Designing a minibinder against FlaR

The target is FlaR, a DNA topology modulation protein from Bacillales, and the sequence used here may represent one domain of it. The binding site is a helical surface where hydrophobic side chains lie among a few charged ones. The binder has 76 residues and meets this surface with three helices.

Target sequence: MIGIIPNKIHIIGSVGSGKTTLARNLSSKLSIPYYELDNVVWKRHKSGDIRRTDEERDEYLDKIIRSDRWIIEGAHNHIWVFKSFQNADLIIFLDTPYMKRIIRIIKRFFLQKMGFEKANYTPTIKMLIKMFEWNAGFEKQSKPMILNMLRQDDIKFLILKDNSSTSWKL

Starting binder sequence: SEKEAVKKFLKKLMELVKEAIEAFKNSPDEENRRFAGILEEFLKALDELSKSGKLSNILEGVAAIKKAFLKADEKQ

Folding the sequences together gives this model.
Amino acid sequence: MIGIIPNKIHIIGSVGSGKTTLARNLSSKLSIPYYELDNVVWKRHKSGDIRRTDEERDEYLDKIIRSDRWIIEGAHNHIWVFKSFQNADLIIFLDTPYMKRIIRIIKRFFLQKMGFEKANYTPTIKMLIKMFEWNAGFEKQSKPMILNMLRQDDIKFLILKDNSSTSWKL
Amino acid sequence: SEKEAVKKFLKKLMELVKEAIEAFKNSPDEENRRFAGILEEFLKALDELSKSGKLSNILEGVAAIKKAFLKADEKQ
């Protein structure tokens, strides 16, 4: 059996997919640093996140991609992310079932509202509805575009339905 | 079937909401105790959706859940 350990991994997944957990687990298992695209787009600040300019965002992504080993995770599939797809040794599409994603979003909202899980700002029903909208947009628009991109012959990829190590191996 | 999958999903969600109601009811925080009331209205709406049998696919299910949350919040 020929085993190839990827050095550069991009994980695509919607909100509620478990993509951050998968990235963290792979990072630990492979000893590769992981990066969240949300932290590339947003500068984290206690009084409120500050969105980077497109130029700052692209420069930050370039710094990550130029390194020898990286795991990037996010829901974004816009043009500015394509350089990450092009430089990845492996693209993982974490296609967690839609209803499972909805349950996870709701459960996380309850945990954050109760104070059992940290949130960047006060969890509200307005924000919960926004996450449902992001998840629906991902399913209707992002997912078909991702699947079409992954059909290209020169892309090595995996499609996973679950972020647990018992359902897949690299 | 997708209709059966939506039924299982609603059952699982209703169980989660029932557990959440108990947790929020017993919170020392008054705002959390108030939120339990919103969840009780949400649970009623979920129960009606489950009994109606009208939901035939996942997207309809999620849209109905969104509407139920908004309606429950509006009543508070």
């Amino acid at each position: 059996m020929i085993g190839i350990i990827p050095n550069k991994i991009h994980i695509i997944g919607s909100v509620g997919s478990g993509k951050t957990t998968l990235a963290r687990n792979l990072s630990s298992k492979l000893s590769i640093p992981y990066y969240e695209l949300d932290n590339v787009v947003w500068k984290r600040h206690k009084s409120g996140d500050i969105r980077r300019t497109d130029e700052e965002r692209d420069e930050y992504l370039d710094k990550i991609i130029r390194s020898d080993r990286w795991i990037i995770e996010g829901a974004h599939n816009h043009i500015w992310v394509f350089k990450s797809f092009q430089n990845a040794d492996l693209i993982i599409f974490l296609d967690t079932p839609y209803m499972k994603r909805i349950i996870r979003i709701i459960k996380r909202f309850f945990l954050q509202k109760m104070g059992f899980e940290k949130a960047n700002y006060t969890p509200t029903i307005k924000m919960l509805i926004k996450m449902f909208e992001w998840n629906a947009g991902f399913e209707k628009q992002s997912k078909p575009m991702i699947l079409n991109m992954l059909r290209q012959d020169d892309i090595k990829f995996l499609i996973l339905k679950d972020n647990s190590s018992t359902s897949w191996k690299l | 079937s997708e209709k059966e999958a939506v039924k299982k999903f609603l059952k699982k969600l209703m169980e989660l909401v029932k557990e959440a109601i108990e947790a929020f009811k017993n919170s020392p925080d008054e705002e959390n105790r108030r939120f339990a009331g919103i969840l009780e209205e949400f649970l009623k709406a979920l129960d009606e959706l489950s009994k109606s049998g009208k939901l035939s696919n996942i997207l309809e299910g999620v849209a109905a859940i969104k509407k139920a949350f908004l309606k429950a919040d509006e009543k508070q």

All structures and binding effects described here are computed, and none has been measured in an experiment. Each design adds mutations to the parent sequence, meaning the best binder so far, and is compared with it. Mutations are always in the binder.

Design 1. What happens when L13W is combined with F69N? On helix 1, L13 rests against target I103 and I106, while F69 on helix 3 touches target I106, L128 and F132. Result: The modelled interface deteriorates sharply, and the parent sequence stays. The binder has no reliable placement on the target. Tryptophan may crowd its site and asparagine gives up a hydrophobic ring, but the two effects cannot be separated.

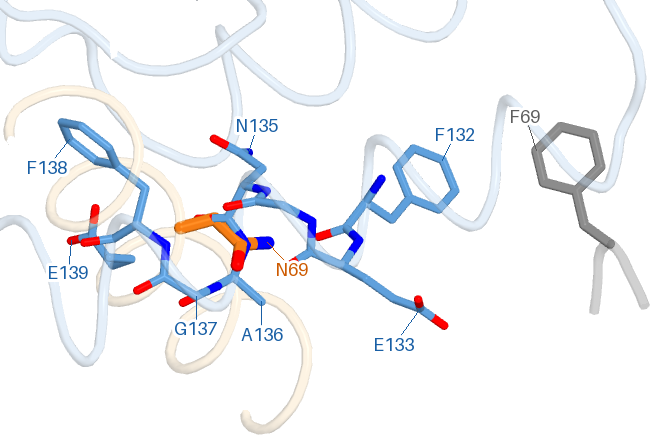
F69N overlaid on the parent's pose near target F132, E133 and A136, with the old side chain gray, the new one orange and target residues blue. These views use one predicted model apiece and draw its polar contacts as dashes; the text counts only contacts that most of the models share.

Design 2. How does the binder respond to A5D and K66A? A5 on helix 1 only grazes target M99. K66 on helix 3 lies against target I129 and F132 and forms a salt bridge with target E133. Result: The pair is predicted to be tolerated, with no clear gain, and is not kept. D5 remains peripheral, and A66 retains only target I129. Other contacts shift in both directions, and the salt bridge appears dispensable here.

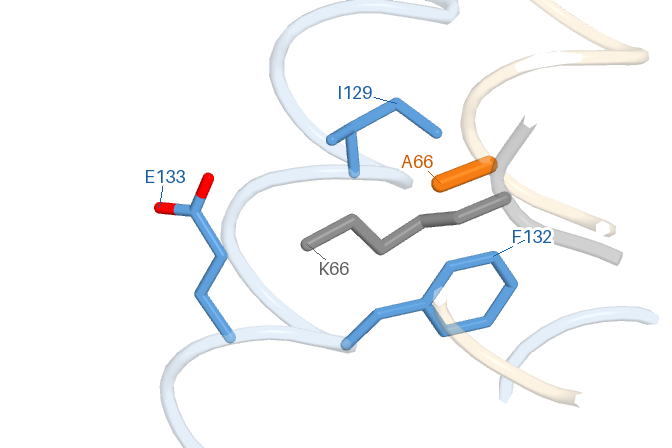
K66A beside target I129, F132 and E133.

Design 3. What do F24L and F69Y do together? F24 on helix 1 covers target F110, K113 and M114, and F69 meets target I106, L128 and F132. Result: This combination is predicted to be highly damaging and is dropped. No dependable bound structure emerges. Leucine offers less surface than phenylalanine, and tyrosine brings a hydroxyl into hydrophobic surroundings, so either could be responsible.

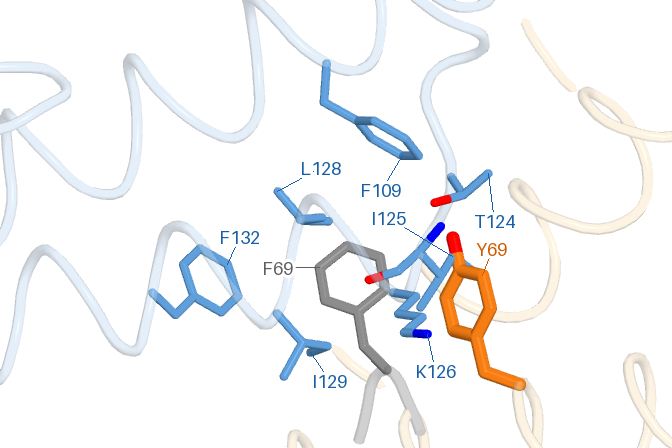
F69Y overlaid on the parent's pose near target F109, I125, L128 and F132.

Design 4. What is the effect of V6W with F9V, both on helix 1? V6 has no consistent contact with the target, whereas F9 sits against target M99, I102 and I103. Result: The mutations are predicted to impair binding severely, so the parent sequence is unchanged. The binder's position becomes uncertain. Valine probably cannot fill the space the ring leaves, though the bulky tryptophan could also interfere.

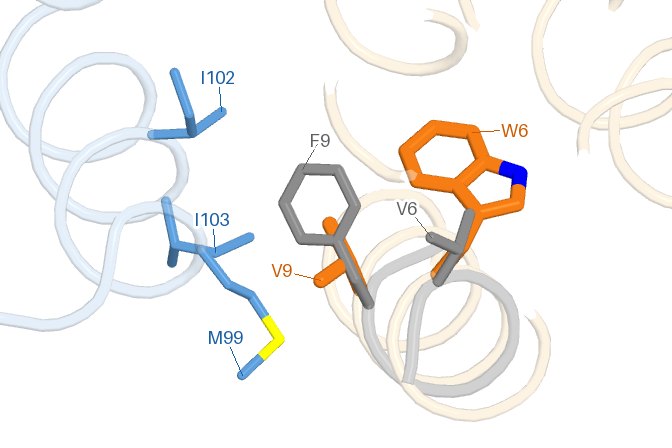
F9V and V6W with target M99, I102 and I103.

Design 5. What does L59F change on helix 3? The original leucine makes only glancing contact with target Y98. Result: The modelled interface improves greatly, and this design becomes the parent sequence. F59 lies against target Y98, E139 and K140, and binder A23 picks up target M114. The larger ring likely reaches surface that leucine left uncovered. Even charged residues such as glutamate and lysine have hydrocarbon stems on which a ring can rest.

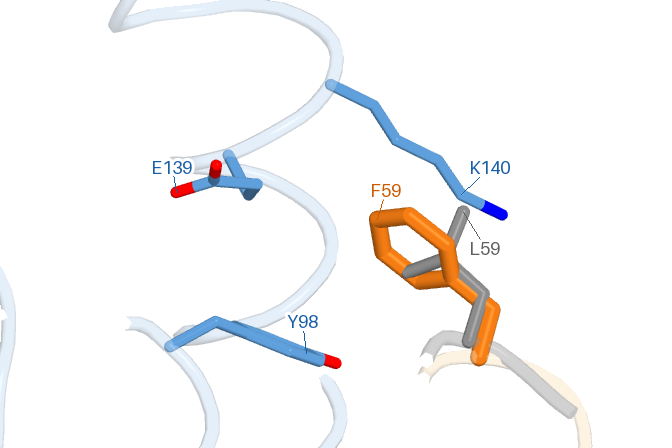
L59F with target Y98, E139 and K140.

Design 6. How does K12E fare alongside K66A? K12 on helix 1 just brushes target I103. In the current parent sequence, K66 touches target I129 and pairs with target E133. Result: The combination is predicted to improve binding, and both mutations are carried forward. E12 settles against target I103, and A66 contacts target I129 and F132, without the salt bridge. Binder L16, F59 and V62 gain target I106, A136 and F132, respectively, suggesting a closer fit overall. Since neither mutation is tested alone, the credit belongs to the pair.

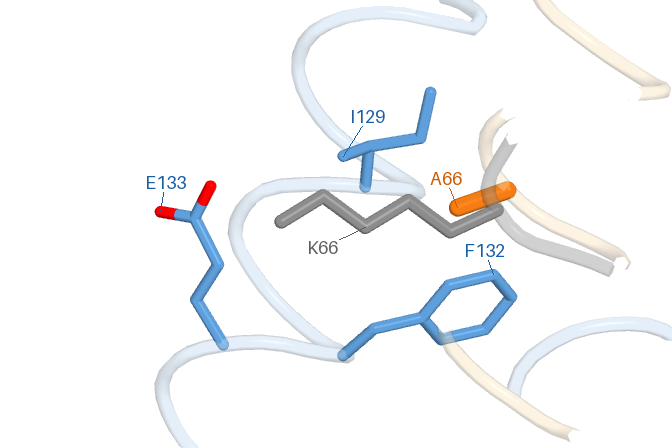
K66A with target I129, F132 and E133.

Design 7. What follows from F35D on helix 2? F35 nestles among target F109, F110, K113 and I125. Result: The mutation is predicted to be very damaging and is discarded. D35 keeps only a faint contact with target K113, and a new contact between binder N32 and target M114 does not compensate. A short, charged side chain is probably a poor substitute in this largely hydrophobic patch, even with a lysine nearby.

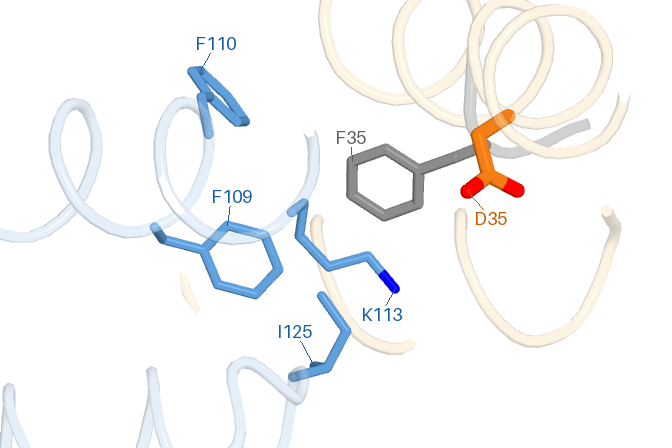
F35D among target F109, F110, K113 and I125.

Design 8. What comes of pairing E12D with F69Y? E12 lies against target I103, and F69 now rests on target I125 and L128. Result: The modelled interface deteriorates substantially, and neither mutation is retained. D12 hardly reaches target I103, Y69 loses target L128, and binder F35 loses target I125. Tyrosine at 69 has now appeared in two unfavorable designs, which casts suspicion on its hydroxyl, but each includes another mutation.

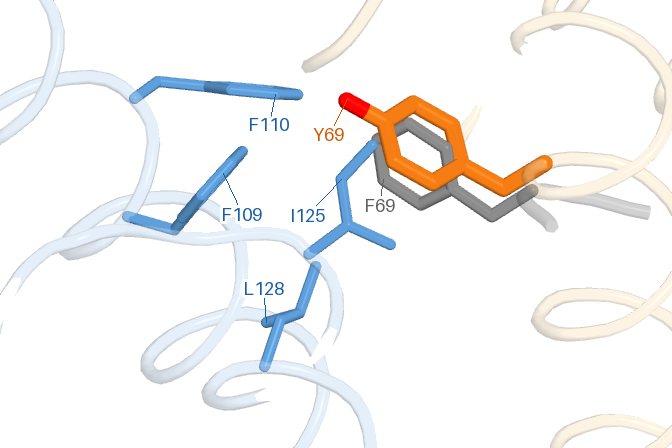
F69Y with target F109, F110, I125 and L128.

Design 9. Does E22P on helix 1 make a difference? E22 makes no lasting contact with the target. Result: The mutation is predicted to be tolerated, but brings no advantage and is not adopted. P22 also stays clear of the target, which may explain the indifference, although proline can still destabilize a helix. A contact between binder V6 and target M99 disappears, as it does in designs 7 and 8, so that loss alone seems to matter little.

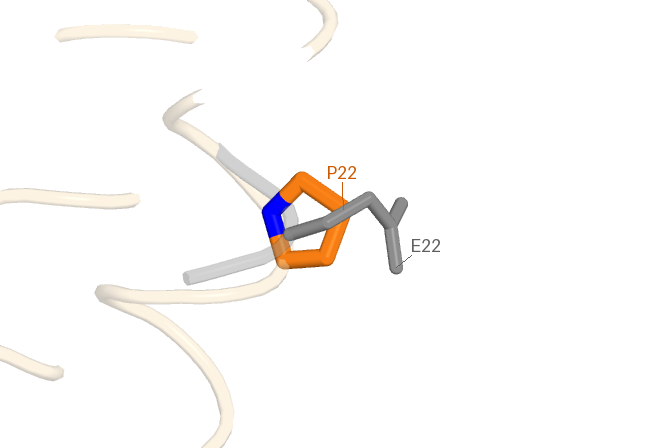
E22P, with no target residue close enough to be drawn.

Design 10. What happens with E12Q and F35L? E12 contacts target I103, while F35 spans target F109, F110, K113 and I125. Result: The pair is predicted to impair binding strongly, and the parent sequence stands. Q12 only skims target I103, and L35 retains just target K113. Together with design 7, this suggests that position 35 needs the breadth of a ring as well as hydrophobicity, though E12Q may share the blame.

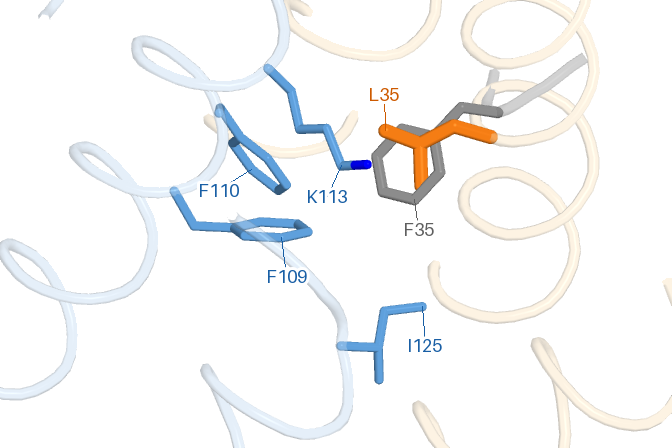
F35L with target F109, F110, K113 and I125.

Design 11. How does L16F behave on helix 1? L16 sits against target I106, K107 and F110. Result: The modelled interface deteriorates, so leucine stays. F16 touches the same target residues, and binder F69 gains target F110. These contacts do not explain the decline, although the ring may fit awkwardly in a space that leucine already fills.

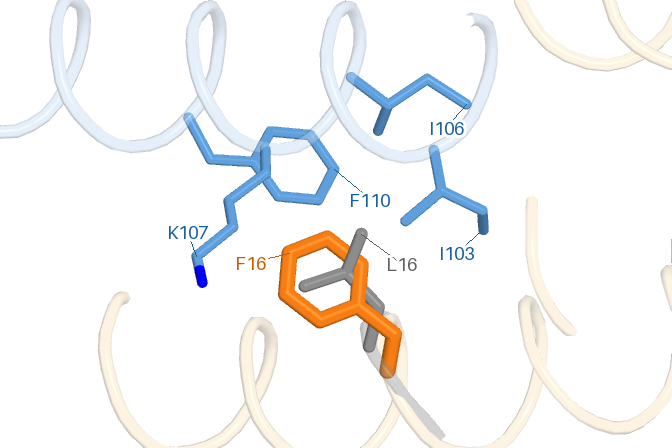
L16F with target I103, I106, K107 and F110.

Design 12. What does L13I do? L13 bridges target I103 and I106. Result: Predicted binding is essentially unchanged, and the parent sequence is retained. I13 holds target I106 but lets go of target I103, while binder F69 gains target F109. Isoleucine has the same size and hydrophobic character as leucine, which is probably enough here despite its different branching.

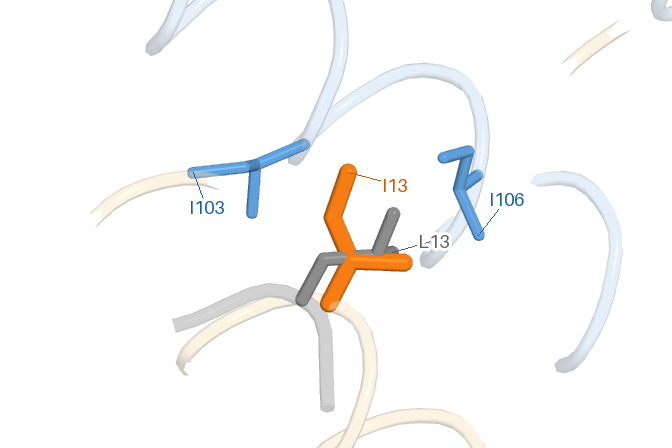
L13I beside target I103 and I106.

Design 13. What is the joint effect of F9Y and L13V? F9 contacts target M99, I102 and I103, and L13, one helical turn away, contacts target I103 and I106. Result: Together they are predicted to be damaging and are set aside. Y9 loses target I102, and V13 loses target I103. Design 12 gives up that same I103 contact without penalty, so the added hydroxyl or valine's smaller volume is a more plausible cause.

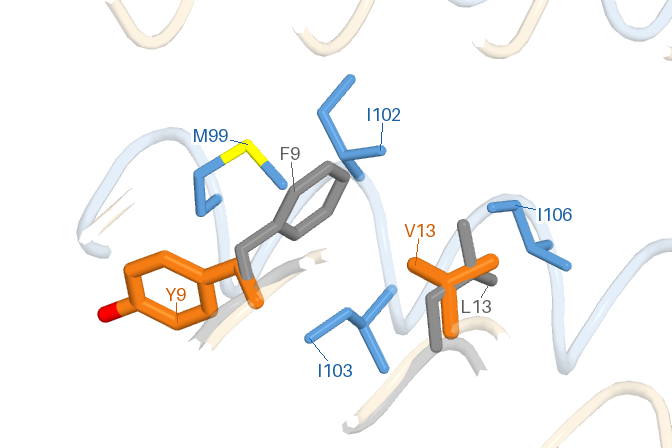
F9Y and L13V with target M99, I102, I103 and I106.

Design 14. How does I65F affect helix 3? In the current parent sequence, I65 has only marginal contact with target F132. Result: This mutation is predicted to impair binding and is not carried forward. F65 does reach target I106 and F132, and binder F69 gains target F109, so the contacts alone do not account for the outcome. The ring may strain the surrounding packing, a reminder that touching more of the target need not mean fitting it better.

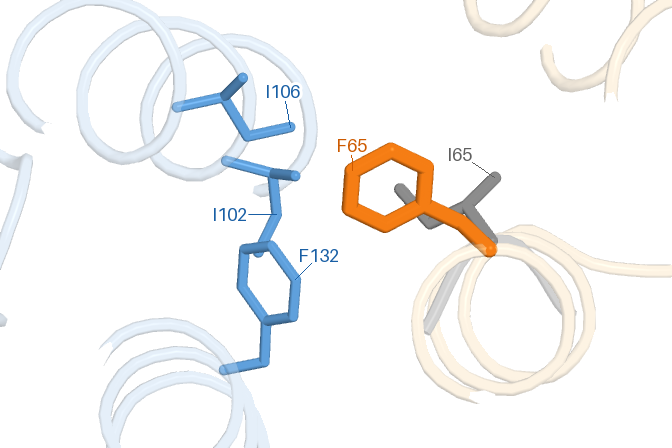
I65F with target I102, I106 and F132.

Design 15. What results from F24Q? The F24 ring lies across target F110, K113 and M114. Result: The modelled interface deteriorates drastically, and phenylalanine stays. The variant cannot be placed on the target with confidence. This single mutation isolates the importance of position 24, where a flexible, polar glutamine probably cannot replace a flat hydrophobic face. The leucine in design 3 also lacks that face.

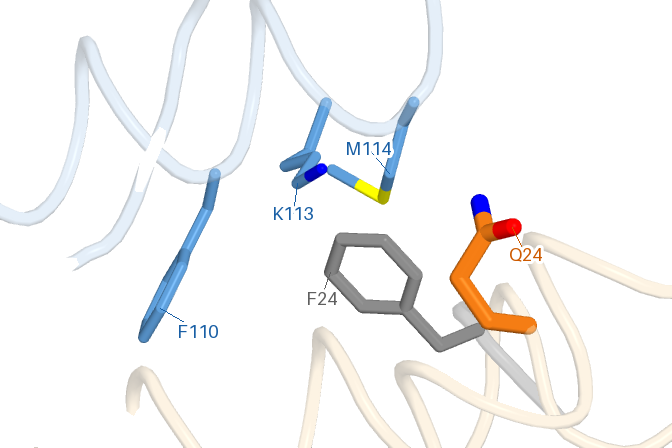
F24Q with target F110, K113 and M114.

Design 16. What about L16I? The parent's leucine touches target I106, K107 and F110. Result: The swap is predicted to be tolerated, without a gain that would change the parent sequence. I16 keeps target K107 and F110 and trades target I106 for I103. Set beside design 11, this suggests that position 16 accommodates a change in branching more readily than an aromatic ring.

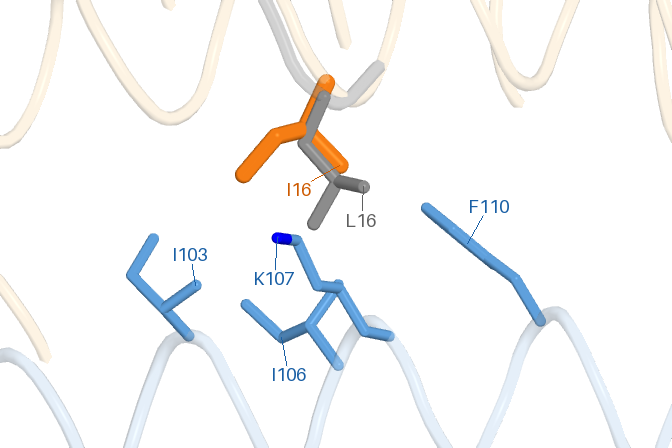
L16I with target I103, I106, K107 and F110.

Design 17. What does A20L do to the helix 1 interface? The methyl group of A20 rests on target F110. Result: A large loss of binding is predicted, and the mutation is rejected. No trustworthy arrangement of the complex is found. Binder L16, F24, F35 and L39 also gather around target F110, so there is probably little room for a longer side chain.

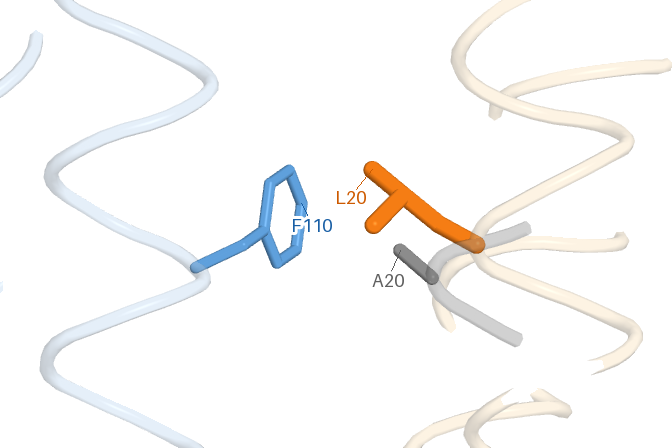
A20L beside target F110.

Design 18. How does D73E play out on helix 3? D73 lies against target I125. Result: The modelled interface holds steady, and the parent sequence remains as it is. E73 keeps the same partner, while binder A5 gains target M99 and binder F69 gains target F109. The charge is preserved, and there appears to be room for the extra methylene group.

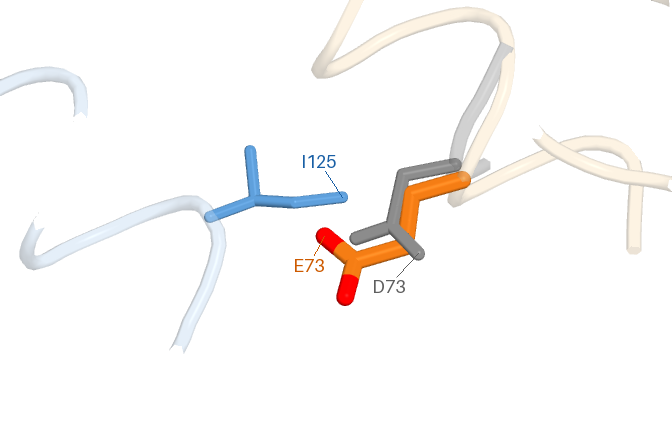
D73E beside target I125.

The best binder overall is design 6, which carries K12E, L59F and K66A. It is predicted to bind far better than the starting sequence, and its interface is modelled with confidence.

Final binder sequence: SEKEAVKKFLKELMELVKEAIEAFKNSPDEENRRFAGILEEFLKALDELSKSGKLSNIFEGVAAIAKAFLKADEKQ

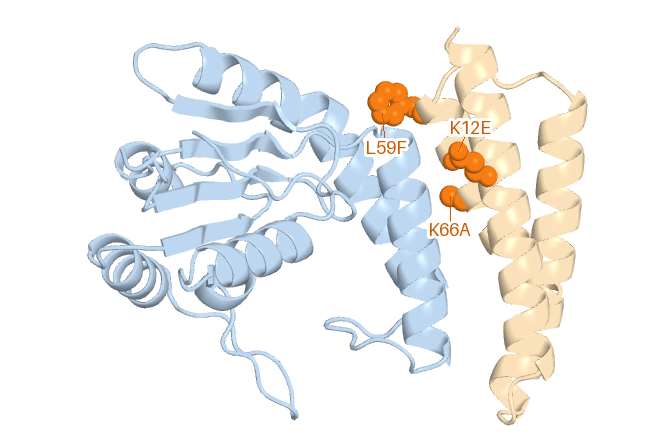
The whole final complex, with the target pale blue, the binder pale orange and side chains that differ from the start shown as orange spheres.

For this target, the predictions favor closely fitted hydrophobic packing. Binder F24 and F35 carry the interface around target F110 and K113, and phenylalanine is preferred at both, with a small alanine at position 20. Phenylalanine at 59, against target Y98, A136, E139 and K140, gives the clearest predicted gain. Binder F9, on target M99, I102 and I103, and F69, on target I125 and L128, also look worth keeping, although they are only ever mutated alongside other positions.

Medium aliphatic side chains suit binder positions 13 and 16, where leucine and isoleucine fare similarly along the helix bearing target I103 and I106. Glutamate at 12 and alanine at 66 are favored as a pair, with no need for a salt bridge to target E133, and position 73 accepts either acidic residue. The predictions argue against replacing the rings at 24 and 35 with smaller or polar side chains, and against adding bulk at 16, 20 or 65.